# Nanobody design against bacterial ribosomal protein bL9

This site on bL9, a protein of the bacterial large ribosomal subunit, poses a mixed chemical problem. A binder must cover exposed hydrophobic side chains while satisfying the backbone of a strand edge and accommodating the polar and charged groups nearby.

Target sequence: MKVILCENVPNLGEMGSTVKVAEGYARNYLLPRKMAVPAESDSAKQIEHEMRIIKRREEKHRAEMTELAKKIEALTIEFTMRAGEEDKLFGSVTAAQIAEGLAEKGYQVDRKNIHIEEPIRTLGIFTVPAKLAKGVEANIKVWVKKLEEEATE

Starting nanobody: QVQLQESGGGTVQPGGSLKLSCSAAPEIVGIIKVMGWFRQAPGQEREFVAGIFWADGAAYYADSVKGRFTISRDNAMNAVYLQMNSVKAEDTAVYYCAASTGTAMIFGYRYWGYWGQGTQVTVSS

Predicted starting complex, target first:
Amino acid sequence: MKVILCENVPNLGEMGSTVKVAEGYARNYLLPRKMAVPAESDSAKQIEHEMRIIKRREEKHRAEMTELAKKIEALTIEFTMRAGEEDKLFGSVTAAQIAEGLAEKGYQVDRKNIHIEEPIRTLGIFTVPAKLAKGVEANIKVWVKKLEEEATE
Amino acid sequence: QVQLQESGGGTVQPGGSLKLSCSAAPEIVGIIKVMGWFRQAPGQEREFVAGIFWADGAAYYADSVKGRFTISRDNAMNAVYLQMNSVKAEDTAVYYCAASTGTAMIFGYRYWGYWGQGTQVTVSS
Repeated sequence: MKVILCENVPNLGEMGSTVKVAEGYARNYLLPRKMAVPAESDSAKQIEHEMRIIKRREEKHRAEMTELAKKIEALTIEFTMRAGEEDKLFGSVTAAQIAEGLAEKGYQVDRKNIHIEEPIRTLGIFTVPAKLAKGVEANIKVWVKKLEEEATE
Repeated sequence: QVQLQESGGGTVQPGGSLKLSCSAAPEIVGIIKVMGWFRQAPGQEREFVAGIFWADGAAYYADSVKGRFTISRDNAMNAVYLQMNSVKAEDTAVYYCAASTGTAMIFGYRYWGYWGQGTQVTVSS
């Protein structure tokens, strides 16, 4: 008996998938609990239609985020900071500061999705990955420059 | 241990051009993420000149050479080049090729793990 799952069922399949099961399992467990519908039913056709819509929306979103990643990767986010001996910063550049720098350039990226592998505590240029969507990352270039002595007025 | 080899140094007139080359030994090519050039004038520390990220070819330059020097790479030859144009007397130095396995292009020379032996560039008329 073929049924379409209405939810993820452990060891059987994911929501929207068509699976072949024993008739008793379908009639006495899956169907009464609304965990599946018969594959040739009107309910199955509606589930298949809704899953195609969801999949299309996910594909469109991922494509949009991939284009956004290209734009972000063309940027260099600059920070001018005080540095001591051996070009060491007195603090560090954080994910929150990088998110703020992106926002100033018109790009909204949640700081929780900006992954700094090692603390940025020296002058230089760093590559920082940001997760924009499932399977989509942007590598952000971060340039930490030395704060030069201010000119007197 | 020589894992980077520079070439192309010499004497050049002010306003002239010179191209430096650096080859990476095969045993380090797979682990290098950043390559670049430093220079050292007499009585001074090594200073960053230019760097290039190996993965995407993004290049960065010290302000003193921006617009005059160009760093490039050749994946087939496992090499980087420094094209020096419009050279000035202040460009006179020993030029060092450097490489790093870290993901950052750090300007402090002490943070780079691989170095060439240096090649002299002299700008004189």

Numbering is sequential along each chain and follows no antibody scheme. At the start, the binder's CDR3 hydrogen-bonds to the backbone of target Leu123 and Ile125, while CDR2 meets target Thr76, Ile125, Lys141 and Trp143. All structures and binding effects here come from computation and remain to be checked by experiment. Each trial modifies the best design so far, called the incumbent, and is compared with it.

Trial 1. Tyr109His replaces a CDR3 residue that has no steady contact with the target. The substitution is predicted to be harmless but brings no gain, so it is not kept. Histidine finds no lasting partner either, which probably explains the indifference.

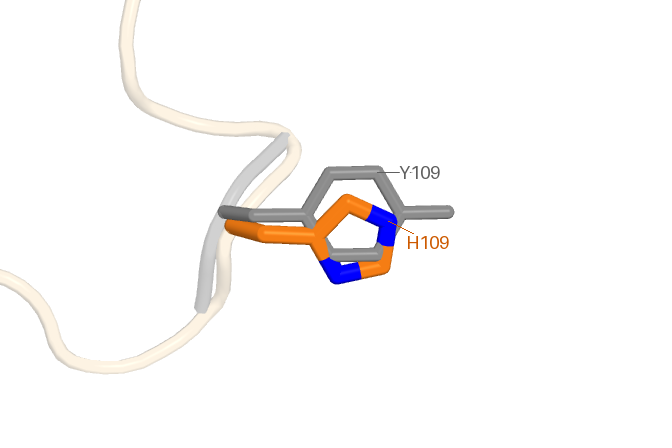
Tyr109His is shown with the old side chain gray and the new one orange; target residues, blue in close-ups, are too distant to be drawn here. Here and below, any dashes link polar atoms that lie close in one sampled model; a bond that most other predictions lack is treated as absent in the text.

Trial 2. Met105Ile and Phe107Leu change CDR3 together. Met105 packs against target Ile125 and shares a backbone hydrogen bond with it; Phe107 does the same with target Leu123 and also touches Gly124, Ile125 and Trp143. The variant is predicted to bind better and becomes the incumbent. Both backbone bonds survive, Ile105 still rests on Ile125, and Leu107 packs only against Leu123. Compact aliphatic side chains may fit the strand edge more easily, but neither substitution can be credited alone.

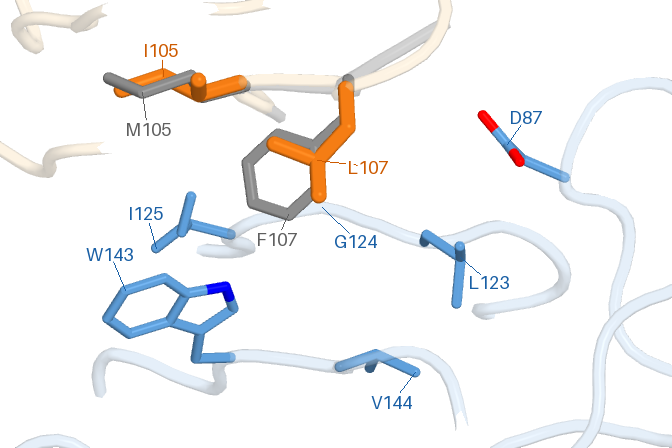
Met105Ile and Phe107Leu are shown with target Asp87, Leu123, Gly124, Ile125, Trp143 and Val144.

Trial 3. Tyr60Gly removes a CDR2 side chain that hydrogen-bonds to target Thr76 and lies against Thr76, Ile125, Lys141 and Trp143. The result is a poorer predicted binder, and tyrosine stays. Glycine only grazes Ile125 and Trp143, and binder Phe53 loses its contact with target Lys141. The likely cost is an uncovered hydrophobic patch together with the missing hydrogen bond.

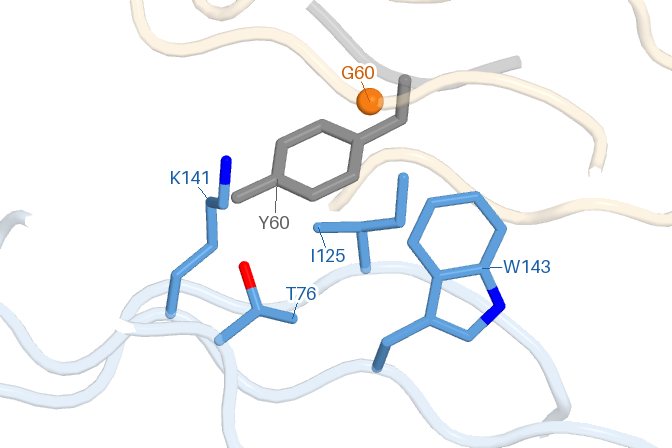
Tyr60Gly is shown with target Thr76, Ile125, Lys141 and Trp143.

Trial 4. Ile105Phe puts an aromatic ring at the CDR3 position that packs against target Ile125 and bonds to its backbone. This design is expected to be a much weaker binder and is dropped. Phe105 retains both interactions, but binder Leu107 no longer packs against target Leu123. The bulkier ring may disturb how the neighbouring part of the loop sits.

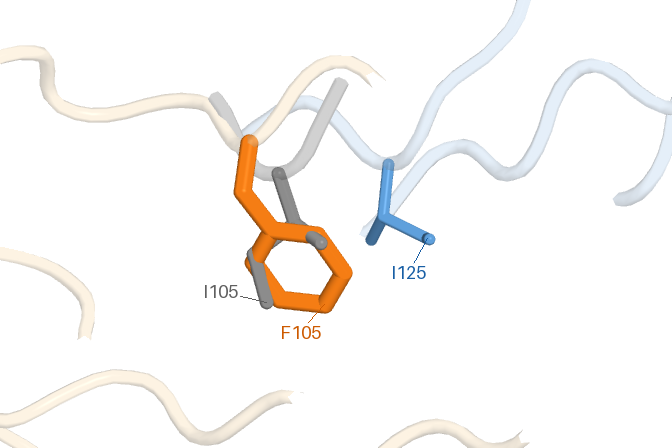
Ile105Phe is shown beside target Ile125.

Trial 5. Ala104Gly deletes the CDR3 methyl group that rests on target Phe126. By the model, the variant is far less likely to bind, so the incumbent stands. Gly104 makes only glancing contact with target Ile125 and Phe126. Elsewhere, binder Phe53 gains contact with Phe126, while binder Tyr60 stops packing against target Thr76. Lost packing and a more flexible loop could both contribute.

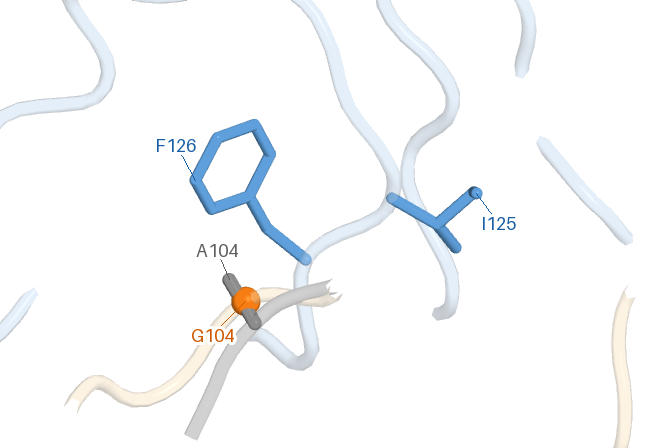
Ala104Gly is shown with target Ile125 and Phe126.

Trial 6. Asp56Pro replaces the CDR2 carboxylate that forms a salt bridge with target Lys141. The substitution is predicted to be very harmful and is discarded. Proline has no stable target contact, and binder Ile106 comes away from target Phe126. The lost charge pair is a plausible cause, although proline may also distort the loop.

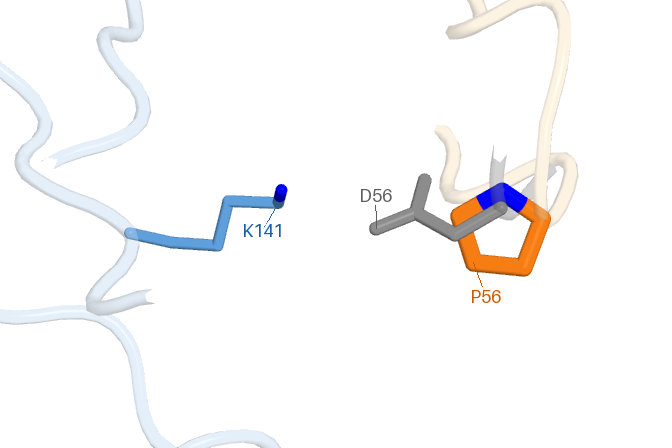
Asp56Pro is shown with target Lys141.

Trial 7. Tyr60Arg and Thr103Asp introduce charges into CDR2 and CDR3. Tyr60 bonds to target Thr76 and covers the patch around Ile125 and Trp143, whereas Thr103 only brushes target Thr127. The variant is predicted to bind far worse, and neither substitution is kept. It cannot be placed reliably on the target, so its contacts are unknown. A charge over the hydrophobic patch could be costly, but the two effects cannot be separated.

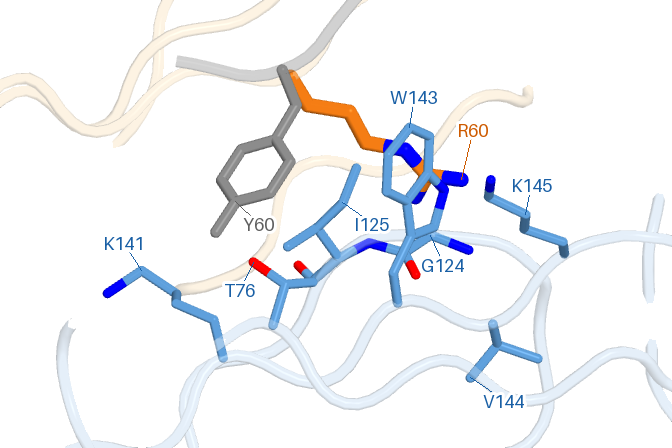
Tyr60Arg is overlaid on the incumbent's pose, near target residues including Thr76, Ile125, Lys141 and Trp143.

Trial 8. Ile105Gln puts a polar amide where the binder's isoleucine lies against target Ile125. A much poorer predicted binder results, and isoleucine is retained. No dependable binding arrangement emerges. One inference is that the amide gives up water without finding a polar partner on this hydrocarbon surface.

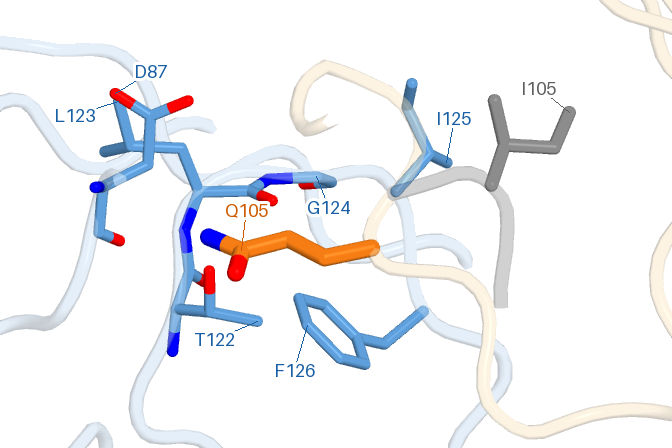
Ile105Gln is overlaid on the incumbent's pose, with target Asp87 and Thr122 through Phe126.

Trial 9. Ala104Asn extends the small CDR3 side chain touching target Phe126 into an amide. The substitution is predicted to be helpful and is carried forward. Asn104 keeps the Phe126 contact and adds a hydrogen bond to the backbone of target Thr127. That bond appears to outweigh the loss of another, between binder Tyr111 and the backbone of target Glu86.

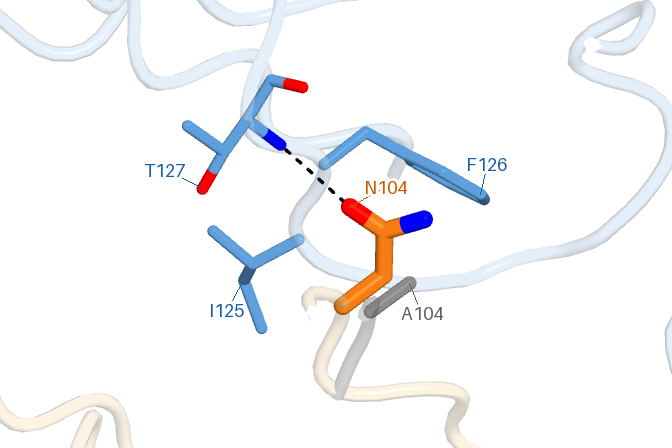
Ala104Asn is shown with target Ile125, Phe126 and Thr127.

Trial 10. Ile106Thr places a smaller, polar side chain at the CDR3 position packed against target Thr122 and Phe126. The design is expected to be a weaker binder and is set aside. Threonine only skims target Thr122, Leu123 and Gly124. Hydrogen bonds appear from the backbone of binder Gly108 to target Asp87 and from binder Tyr111 to the backbone of target Glu86, but they seem not to repay the lost hydrophobic packing.

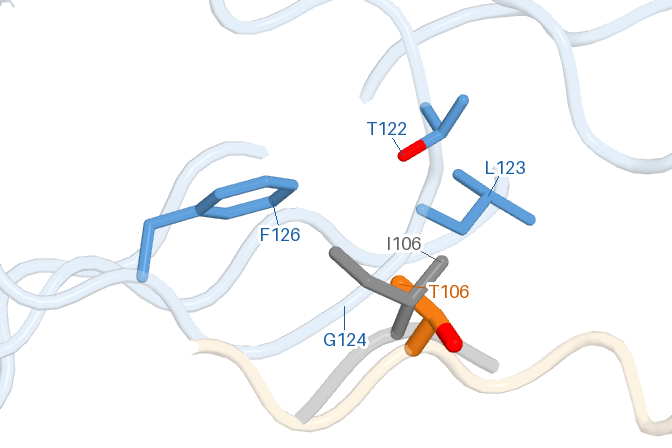
Ile106Thr is shown with target Thr122, Leu123, Gly124 and Phe126.

Trial 11. Asn104His puts an imidazole in place of the binder amide that touches target Phe126 and bonds to the Thr127 backbone. The variant is predicted to bind about as well, so asparagine stays. Histidine preserves both interactions and also packs against Thr127. Either side chain can donate a hydrogen bond, which may make them interchangeable here.

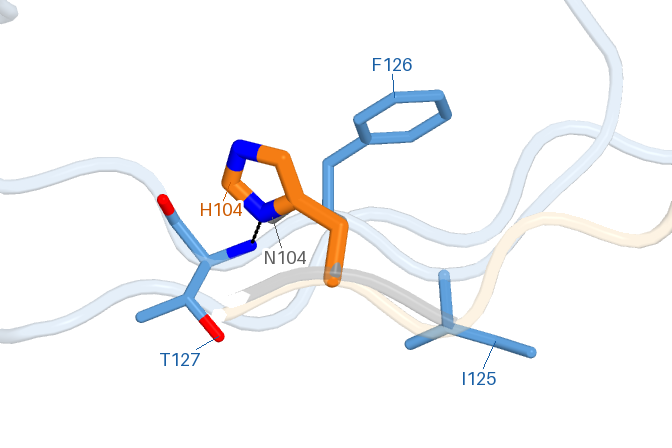
Asn104His is shown with target Ile125, Phe126 and Thr127.

Trial 12. Tyr60Phe comes paired with Arg110His. Binder Tyr60 hydrogen-bonds to target Thr76 and packs against Thr76, Ile125 and Trp143, while Arg110 in CDR3 hardly reaches target Glu86. By the model, this variant is far less likely to bind, and it is dropped. Its placement is too uncertain to assign contacts. Phenylalanine lacks the hydroxyl that can bond to Thr76, but losing the arginine's charge might matter as well.

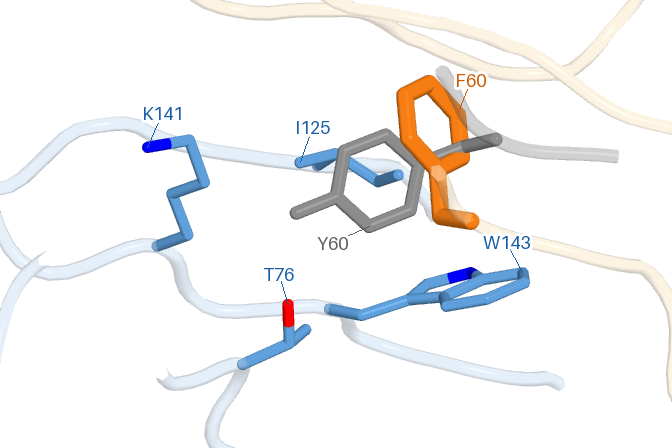
Tyr60Phe is shown with target Thr76, Ile125, Lys141 and Trp143.

Trial 13. Tyr60Thr puts a short, hydroxyl-bearing side chain in place of the binder ring spanning target Thr76, Ile125 and Trp143. It is predicted to be very harmful, and the incumbent is unchanged. The model yields no trustworthy complex. Threonine is probably too short to do tyrosine's job, though the contacts do not explain why the penalty is larger than with glycine.

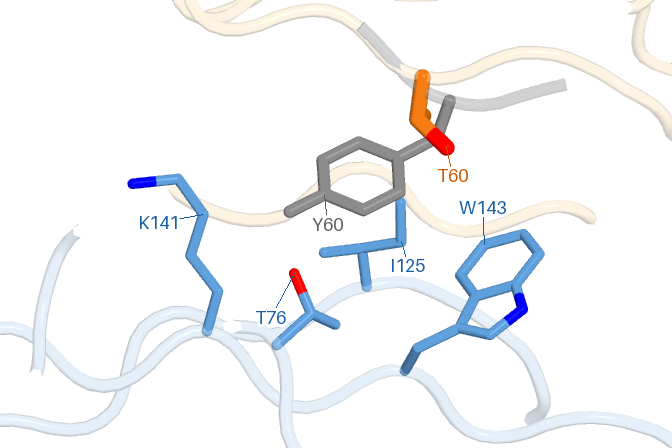
Tyr60Thr is shown with target Thr76, Ile125, Lys141 and Trp143.

Trial 14. Gly108Arg adds a long, positively charged side chain where CDR3 only lightly touches target Asp87. The design is expected to be a stronger binder and becomes the incumbent. Arg108 lies against target Glu86 and Asp87 and forms a salt bridge with Glu86, as binder Arg110 now does too. Charge complementarity with this acidic pair is the likely reason.

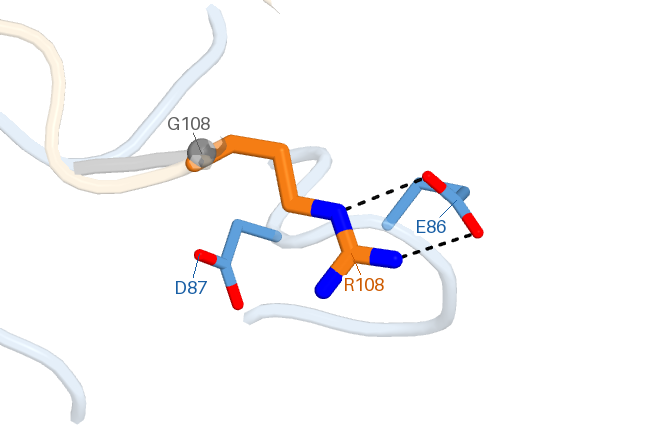
Gly108Arg is shown with target Glu86 and Asp87.

Trial 15. Ile105Arg brings a long, positively charged side chain to the binder position that contacts target Ile125 through both packing and backbone. The variant is predicted to bind far worse and is not kept. The model finds no convincing placement for it. As with glutamine, a strongly hydrated group probably suits this nonpolar surface poorly.

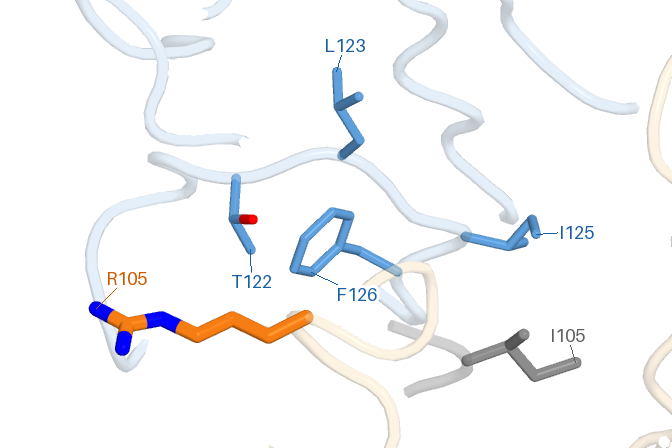
Ile105Arg is overlaid on the incumbent's pose, with target Thr122, Leu123, Ile125 and Phe126.

The best design overall comes from trial 14 and carries Ala104Asn, Met105Ile, Phe107Leu and Gly108Arg. It is predicted to bind far better than the starting nanobody, and its interface is modelled with confidence.

Final sequence: QVQLQESGGGTVQPGGSLKLSCSAAPEIVGIIKVMGWFRQAPGQEREFVAGIFWADGAAYYADSVKGRFTISRDNAMNAVYLQMNSVKAEDTAVYYCAASTGTNIILRYRYWGYWGQGTQVTVSS

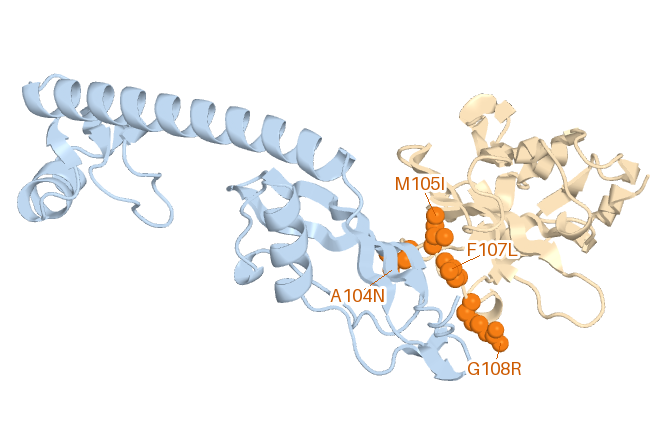
The final complex is shown with the target pale blue, the binder pale orange and the side chains that differ from the start as orange spheres.

Against this target, the predictions favor a CDR3 that pairs with the backbone of target Ile125 and Leu123 through binder positions 105 and 107. Aliphatic side chains suit this stretch: isoleucine at 105, isoleucine at 106 against target Thr122 and Phe126, and leucine at 107, though leucine is introduced only together with Ile105. Binder position 104 does best with asparagine or histidine, which touch target Phe126 and bond to the Thr127 backbone.

Around that core, the predictions favor binder Tyr60 across target Thr76, Ile125 and Trp143, with binder Phe53, never varied, also packing against Ile125. Complementary charges complete the modelled interface: binder Asp56 meets target Lys141, binder Arg108 and Arg110 meet target Glu86, and the binder's framework Asp63, also unvaried, meets target Lys145. The predictions argue against an aromatic, polar or charged residue at binder position 105, threonine at 106, glycine at 104, proline at 56 and small side chains at 60.